Designing a minibinder against Chromosome 7 open reading frame 50

The target is Chromosome 7 open reading frame 50 from Boreoeutheria, or possibly one domain of it: DVDTELSPEEKRVLERKLKKERKKAERQRLRESGITAQNPPARHSGAELALAYLCGWAQKHKDWRFQKTRQTWLLLHMYNSDKVPNEHFPTLLAYLEGLQGRARELTVQKAEALMQELDEVGARDPDPLLLEKAQRARQVLQLLS

The starting binder has this sequence: SVRKLFVRVLKRLLREGKYVDADDLLDQTLESVMKQKEAAGEEPDQEDLDELEAYYNAFVAAVKAGMSPEEFANMSDEELEALLKKVAAAQ

The predicted pose of the binder on its target:
């Protein structure tokens, strides 16, 4: 029916999009209005949460607990120095040493894939970002293989 | 929402014969969340990650208790909410 309203699925997608836009606009309005008497509770980014998770682990914080999503975030972004800065990478390496099971296997496989990609490109005009990732991957393989 | 995405990814993996385990499901769901957020110029936040963690923990608990991934994918909204509450209380 060409003239019917949005399907239930389309309505849910639209509502989610509108909710996100409303939240974004509200955040912008608060910034533009200046400092309020009391800031709303901070909503941390995934990067902030994952790095705090890692640092809390390293400092043996008494409230630290395993959180799969934070570990997964770190493993997905560990080769992006904008998301996991070089200053935190040694701590991540120490964390990786305790990985077991499938997470460890996939981490090794991903590091091996990065090294293979560098070999396929060869030495001719290599991408600096690939070289940085390969340096991290080499350290991971030395630790976990 | 993360709720609908988690179940949608699980159903897709089962339909395509590509389901592996709970960790792979989480990995693919988080990647999907990140792609949707990137299209909007955003990154996942605490609400996204906490909700995903809750679904992951519920799925792991259900499978450990003997539920098949197919059974989990077909749970009613009411059954799923009850499971999430039960698992959260045990954490």
């Amino acid at each position: 029916d060409v003239d019917t309203e949005l399907s239930p699925e389309e309505k849910r997608v639209l509502e989610r999009k509108l909710k996100k836009e409303r939240k974004k606009a509200e955040r912008q309005r608060l910034r533009e209005s200046g400092i309020t008497a009391q800031n709303p509770p901070a909503r941390h980014s995934g990067a902030e949460l994952a790095l705090a998770y890692l640092c809390g682990w390293a400092q043996k914080h008494k409230d630290w607990r395993f959180q799969k999503t934070r570990q997964t975030w770190l493993l997905l972004h560990m080769y992006n120095s904008d998301k996991v800065p070089n200053e935190h990478f040694p701590t991540l390496l120490a964390y990786l040493e305790g990985l077991q099971g499938r997470a460890r296997e996939l981490t090794v496989q991903k590091a091996e894939a990065l090294m293979q990609e560098l070999d396929e490109v060869g030495a001719r005009d290599p991408d600096p970002l690939l070289l940085e990732k390969a340096q991290r991957a080499r350290q991971v393989l030395q630790l976990l293989s | 929402s993360v709720r609908k995405l988690f179940v949608r990814v699980l159903k897709r993996l089962l339909r395509e014969g590509k389901y592996v385990d709970a960790d792979d499901l989480l990995d693919q769901t988080l990647e999907s969340v990140m792609k949707q957020k990137e299209a909007a110029g955003e990154e996942p936040d605490q609400e996204d990650l906490d909700e995903l963690e809750a679904y992951y923990n519920a799925f792991v608990a259900a499978v450990k208790a003997g539920m098949s991934p197919e059974e989990f994918a077909n749970m009613s909204d009411e059954e799923l909410e009850a499971l999430l509450k039960k698992v959260a209380a045990a954490q």

All structures and binding effects here, however plausible, are computed rather than measured.

What does D50→Q/E53→Q do to the starting binder? In its third helix, D50 forms a salt bridge with target R70, while E53 lies against target Q67, K68 and T69 and hydrogen-bonds to the latter two. The candidate ranks far worse, and no reliable binding pose emerges. Removing two negative charges beside a basic patch may weaken the attraction, but neither substitution can be blamed individually.

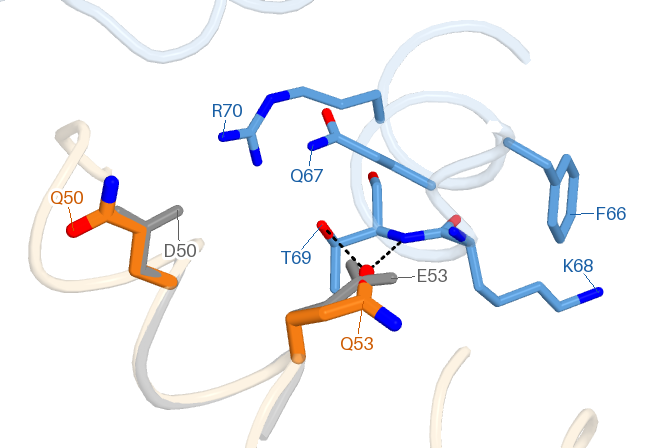
D50→Q/E53→Q beside target Q67, K68, T69 and R70, with old side chains gray, new ones orange and target residues blue. Dashes in these pictures mark polar contacts in a single prediction; the text counts only contacts that most of the models share.

How does Q46→E/E53→Q/Y56→V compare with the parent, the best design so far and still the starting one? Besides changing E53, it replaces Q46, which touches target L49 and shares a backbone hydrogen bond with target H44, and Y56, which rests on target K68. It is predicted to impair binding severely. The model cannot place the binder with confidence; one possible contributor is that valine is too short to cover the lysine as the tyrosine ring does.

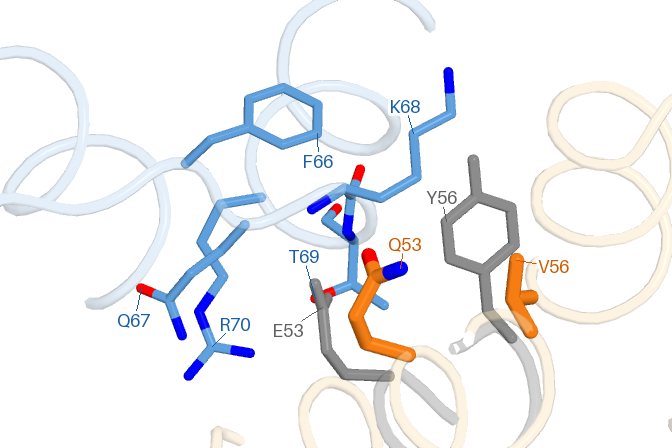
E53→Q/Y56→V laid onto the parent's pose, near target F66 through R70.

What follows from L26→W/E47→Y/L49→I? Binder L26 touches target K68 and T69, E47 pairs with target R43, and binder L49 sits against target L49, T69 and R70. This combination ranks far below the parent, with no dependable pose. Crowding by tryptophan, a lost charge pair or the different branching of isoleucine could each be responsible.

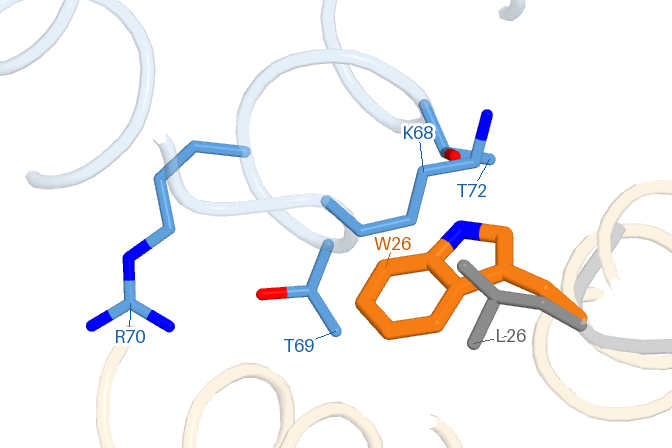
L26→W laid onto the parent's pose, with target K68, T69, R70 and T72.

How does the binder respond to L30→K/E43→S? L30, in the second helix, nestles against target T72, W73 and L76, and the loop residue E43 forms a salt bridge with target K83. Predicted binding is greatly impaired, and the complex has no convincing arrangement. Lysine puts a charge against a largely nonpolar patch while serine gives up a charge pair, so both are plausible causes.

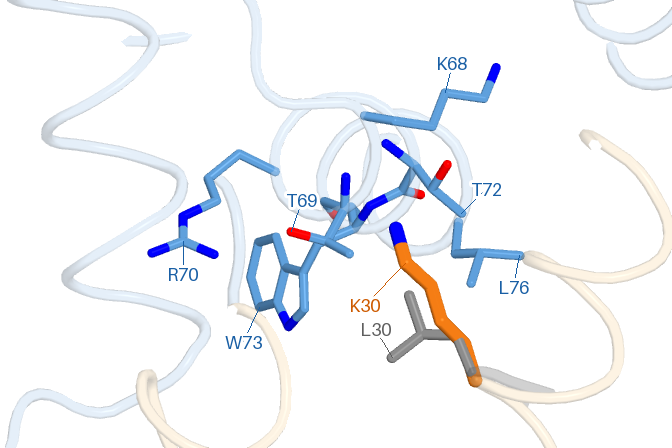
L30→K laid onto the parent's pose, near target T72, W73 and L76.

What about Q46→D/E47→Q, at the start of the third helix? Q46 contacts target H44 and L49, and E47 lies along target R43 in a salt bridge. The candidate ranks worse. D46 still touches target L49 but loses the backbone hydrogen bond to target H44, and Q47 makes no lasting contact. A shorter side chain and a neutralized neighbor probably loosen this end of the helix, showing how side-chain changes can disturb a backbone bond.

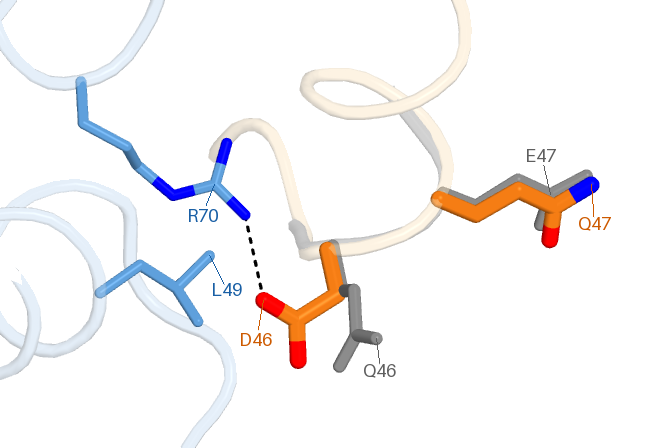
Q46→D/E47→Q near target L49 and R70, with the parent laid onto the new pose.

What happens with L52→T alone? In the parent, this third-helix leucine leans on target T69. The substitution is predicted to impair binding sharply, leaving no trustworthy pose. Threonine is smaller, more polar and less suited to a helix, so it may undermine both the contact and the helix that presents it.

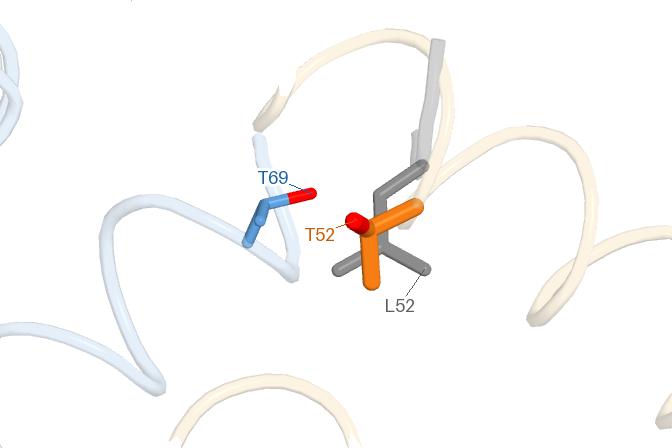
L52→T beside target T69.

Where does P44→V/L80→K/K85→A rank? The loop residue P44 makes a backbone hydrogen bond with target G46, while L80 and K85, in the binder's fifth helix, have no regular contact with the target. It ranks better and becomes the parent. V44 keeps the backbone bond, and K80 and A85 stay out of the interface. Elsewhere, E47 no longer lies against target R43, nor E53 against target K68. The contacts do not explain the gain.

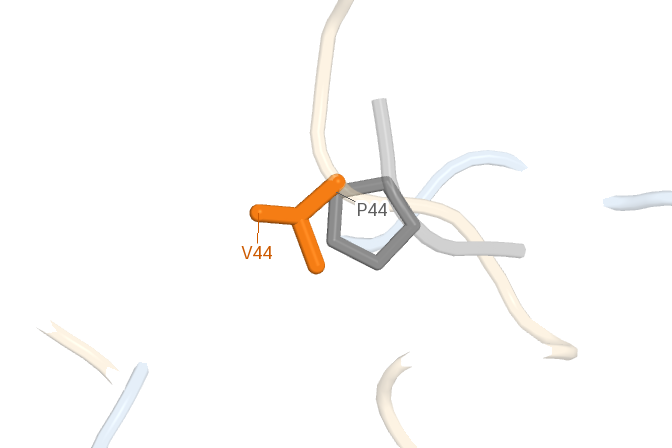
P44→V, with no target residue near enough to be drawn.

What does L30→E/E42→R/D45→F do to this new parent? L30 meets target T72, W73 and L76; in the binder's loop, E42 has no stable partner, and D45 forms a salt bridge with target R43. The result ranks far worse and cannot be positioned reliably. As with lysine, a charge at position 30 may suit the nonpolar patch poorly, although phenylalanine at 45 also sacrifices a charge pair and the effects cannot be separated.

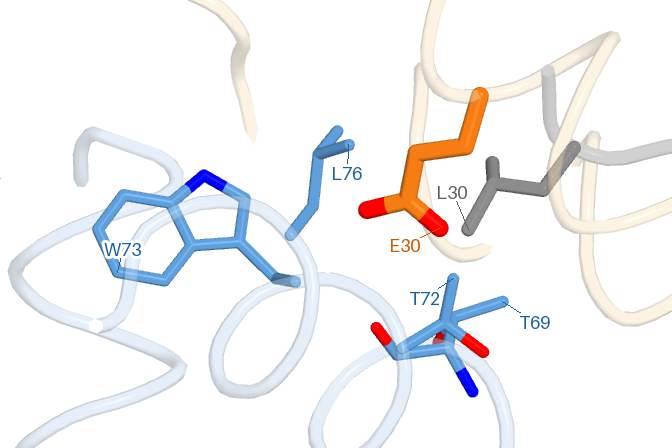
L30→E with target T69, T72, W73 and L76.

How does D27→M/E53→Q fare? D27, in the second helix, hydrogen-bonds to target T72. E53 touches target Q67 and T69, with hydrogen bonds to T69 and to the backbone of target K68 and T69. The pair is predicted to improve binding, and both substitutions are carried forward. M27 lies against target T72 and L76, Q53 keeps the hydrogen bonds to target T69, and binder L49 gains contact with target W73. Methionine's flexible, nonpolar chain may suit this surface better than aspartate, though its effect is not isolated. Glutamine at 53, present in two earlier setbacks, is evidently acceptable in this setting.

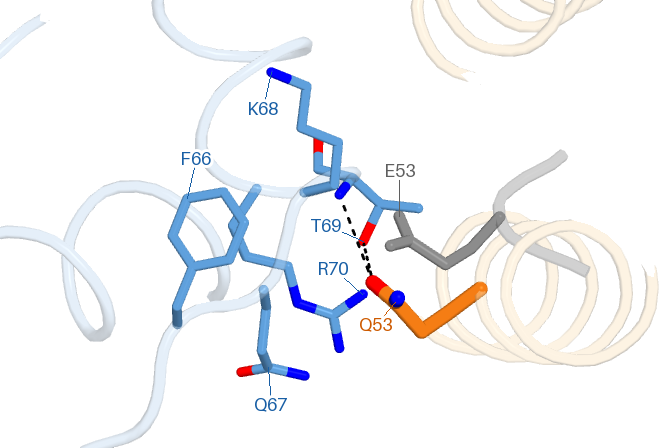
E53→Q beside target F66 through R70.

What is the effect of E42→I, at a loop residue that only grazes target K20? The candidate ranks better and takes over as parent. I42 has no persistent target contact, but the binder shifts: D24 now lies against target R102, and M27 against target K68 and A103. Meanwhile D23 and L26 lose their packing against target K68, and L26 also leaves target T69. The benefit appears indirect, perhaps through a change in the loop's preferred shape.

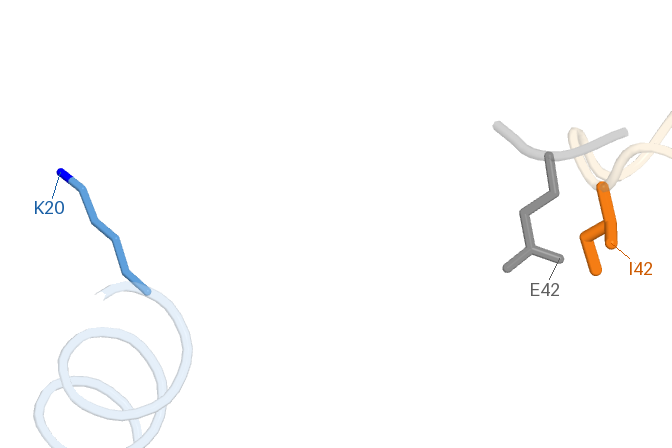
E42→I with target K20.

What comes of D23→A/E43→Q/L52→F? D23 and E43 form salt bridges with target K68 and K83 respectively, and L52 now just brushes target T69. The prediction is a large impairment of binding, with no well-defined pose. Losing both charge pairs is a likely cause, and the rigid phenylalanine ring may also fit poorly where leucine sat.

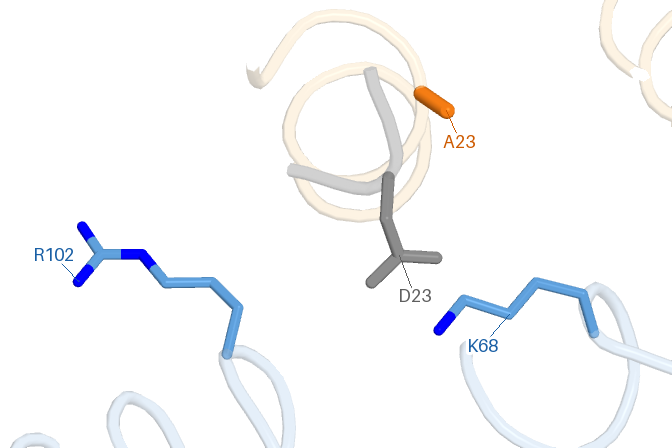
D23→A laid onto the parent's pose, with target K68 and R102.

How does D24→E/E43→M compare? D24 rests on target R102 and pairs with its charge, while E43 pairs with target K83. It ranks far worse than the parent. E24 retains the salt bridge without the close packing, and M43 finds no steady partner. The binder moves, bringing D21 and D23 against target R102 and drawing M27 off target K68 and A103. The longer acid may disturb the register, the missing loop salt bridge may release it, or both.

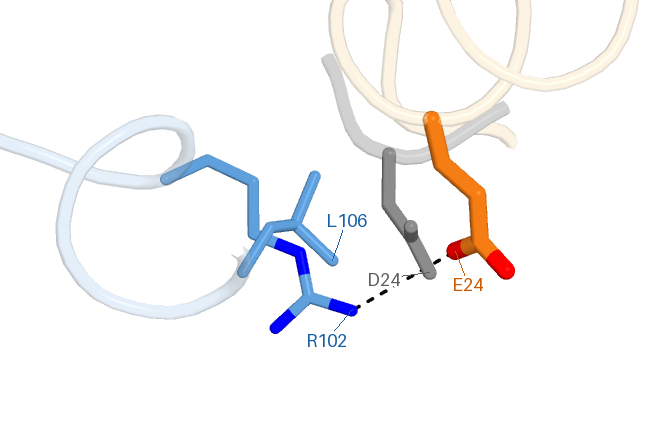
D24→E near target R102 and L106, with the parent laid onto the new pose.

What does D50→L do by itself, given that D50 forms a salt bridge with target R70? The ranking is essentially unchanged, and the parent is retained. L50 touches target L49 instead. Binder L49 gains contact with target T69 and W73 but loses its backbone hydrogen bond to target R70, and E31 leaves target L76. New nonpolar contacts seem to offset the losses, which suggests that the missing salt bridge alone does not explain the result of D50→Q/E53→Q.

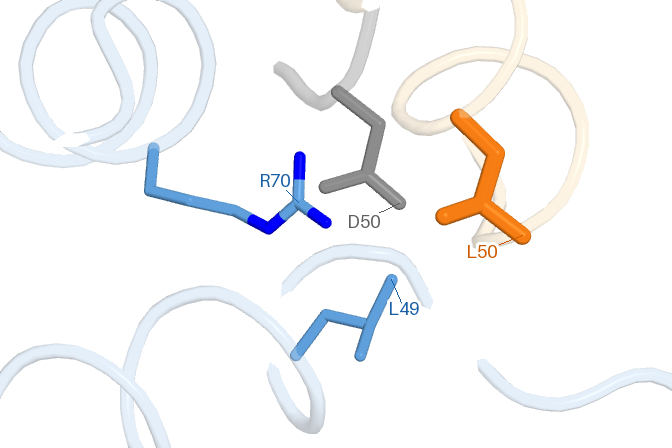
D50→L with target L49 and R70.

Where does D24→S/Y56→F land? D24 is paired with target R102, and Y56 lies on target K68. Binding is predicted to be much impaired. F56 preserves the lysine contact, but S24 merely skims target L106. As the pose shifts, D21 takes up the salt bridge with target R102, and M27 again loses target K68 and A103. Both replacements of D24 accompany a similar movement, suggesting that aspartate's length and charge help fix the pose, although neither is tested alone.

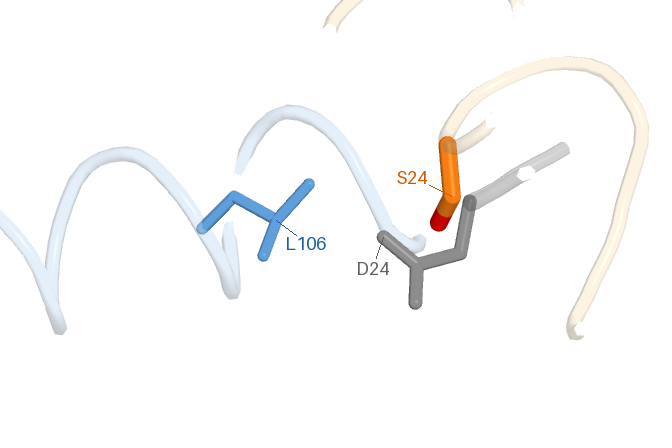
D24→S near target L106, with the parent laid onto the new pose.

What results from L52→Q/Q53→E? L52 lightly touches target T69, and Q53 contacts target Q67 and T69 while hydrogen-bonding to target K68 and T69. The candidate ranks far worse. Q52 still grazes target T69 and E53 keeps the hydrogen bonds, yet the binder shifts, separating D24 from target R102 and M27 from target K68. Since glutamate at 53 serves in earlier parents and L52→T is damaging alone, suspicion falls on position 52, where leucine may support the binder's own fold.

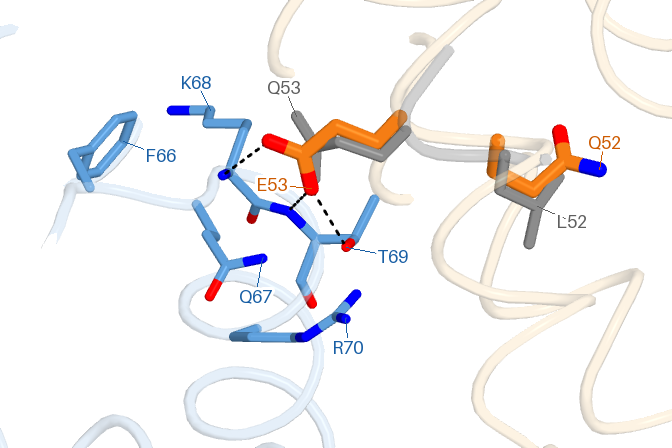
L52→Q/Q53→E near target F66 through R70, with the parent laid onto the new pose.

How does L30→T/L49→W/Q53→L perform? L30 now touches target K68, T69 and T72. Binder L49 contacts target G46 and L49 and has a backbone hydrogen bond with target R70, while Q53 bonds to target K68 and T69. Together the substitutions are predicted to impair binding heavily, and no credible pose remains. Threonine offers less nonpolar surface, tryptophan may be too bulky, and leucine cannot make side-chain hydrogen bonds; any of these could contribute.

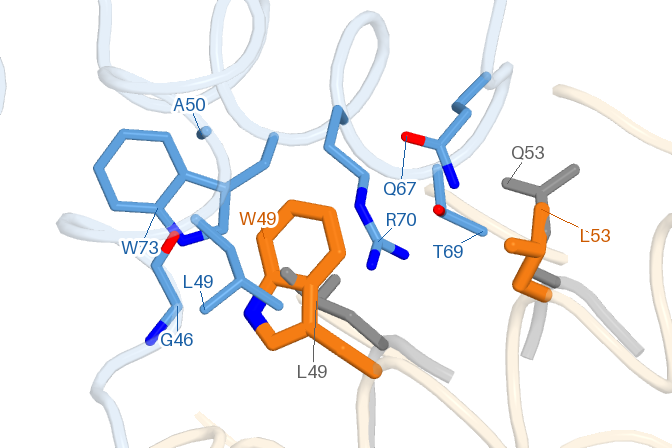
L49→W/Q53→L laid onto the parent's pose, near target G46, L49, Q67, T69, R70 and W73.

The best design overall carries D27→M/E42→I/P44→V/E53→Q/L80→K/K85→A. It ranks far better than the start, and its interface is predicted with confidence. Its sequence is: SVRKLFVRVLKRLLREGKYVDADDLLMQTLESVMKQKEAAGIEVDQEDLDELQAYYNAFVAAVKAGMSPEEFANMSDEEKEALLAKVAAAQ

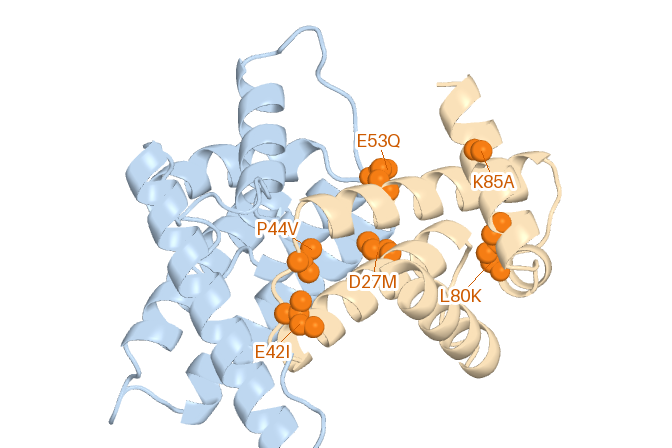
The final complex, with the target pale blue, the binder pale orange and side chains that differ from the start as orange spheres.

Against this target, the predictions favor a nonpolar center flanked by acidic residues. On the binder's second helix, M27 covers target K68, A103 and L106, while L30 and M34 together cover target T69, T72, W73 and L76. Around them, binder D23 pairs with target K68, D24 with target R102, E31 with target K110, E38 and E43 with target K83, and D45 with target R43.

In the loop and third helix, they favor backbone hydrogen bonds from binder positions 44 and 46 to target G46 and H44, leucines at 49 and 52, a glutamine or glutamate at 53 to bond with target K68 and T69, and an aromatic ring at 56 against target K68. Position 50 accepts aspartate or leucine, and isoleucine at 42 helps without a steady contact of its own.

The clearest thing to avoid is a small polar residue in place of binder L52. On the less direct evidence of combined substitutions, the predictions also disfavor a charged or polar residue at 30, tryptophan at 26 or 49, and replacing the acids at 23, 24, 43 and 45.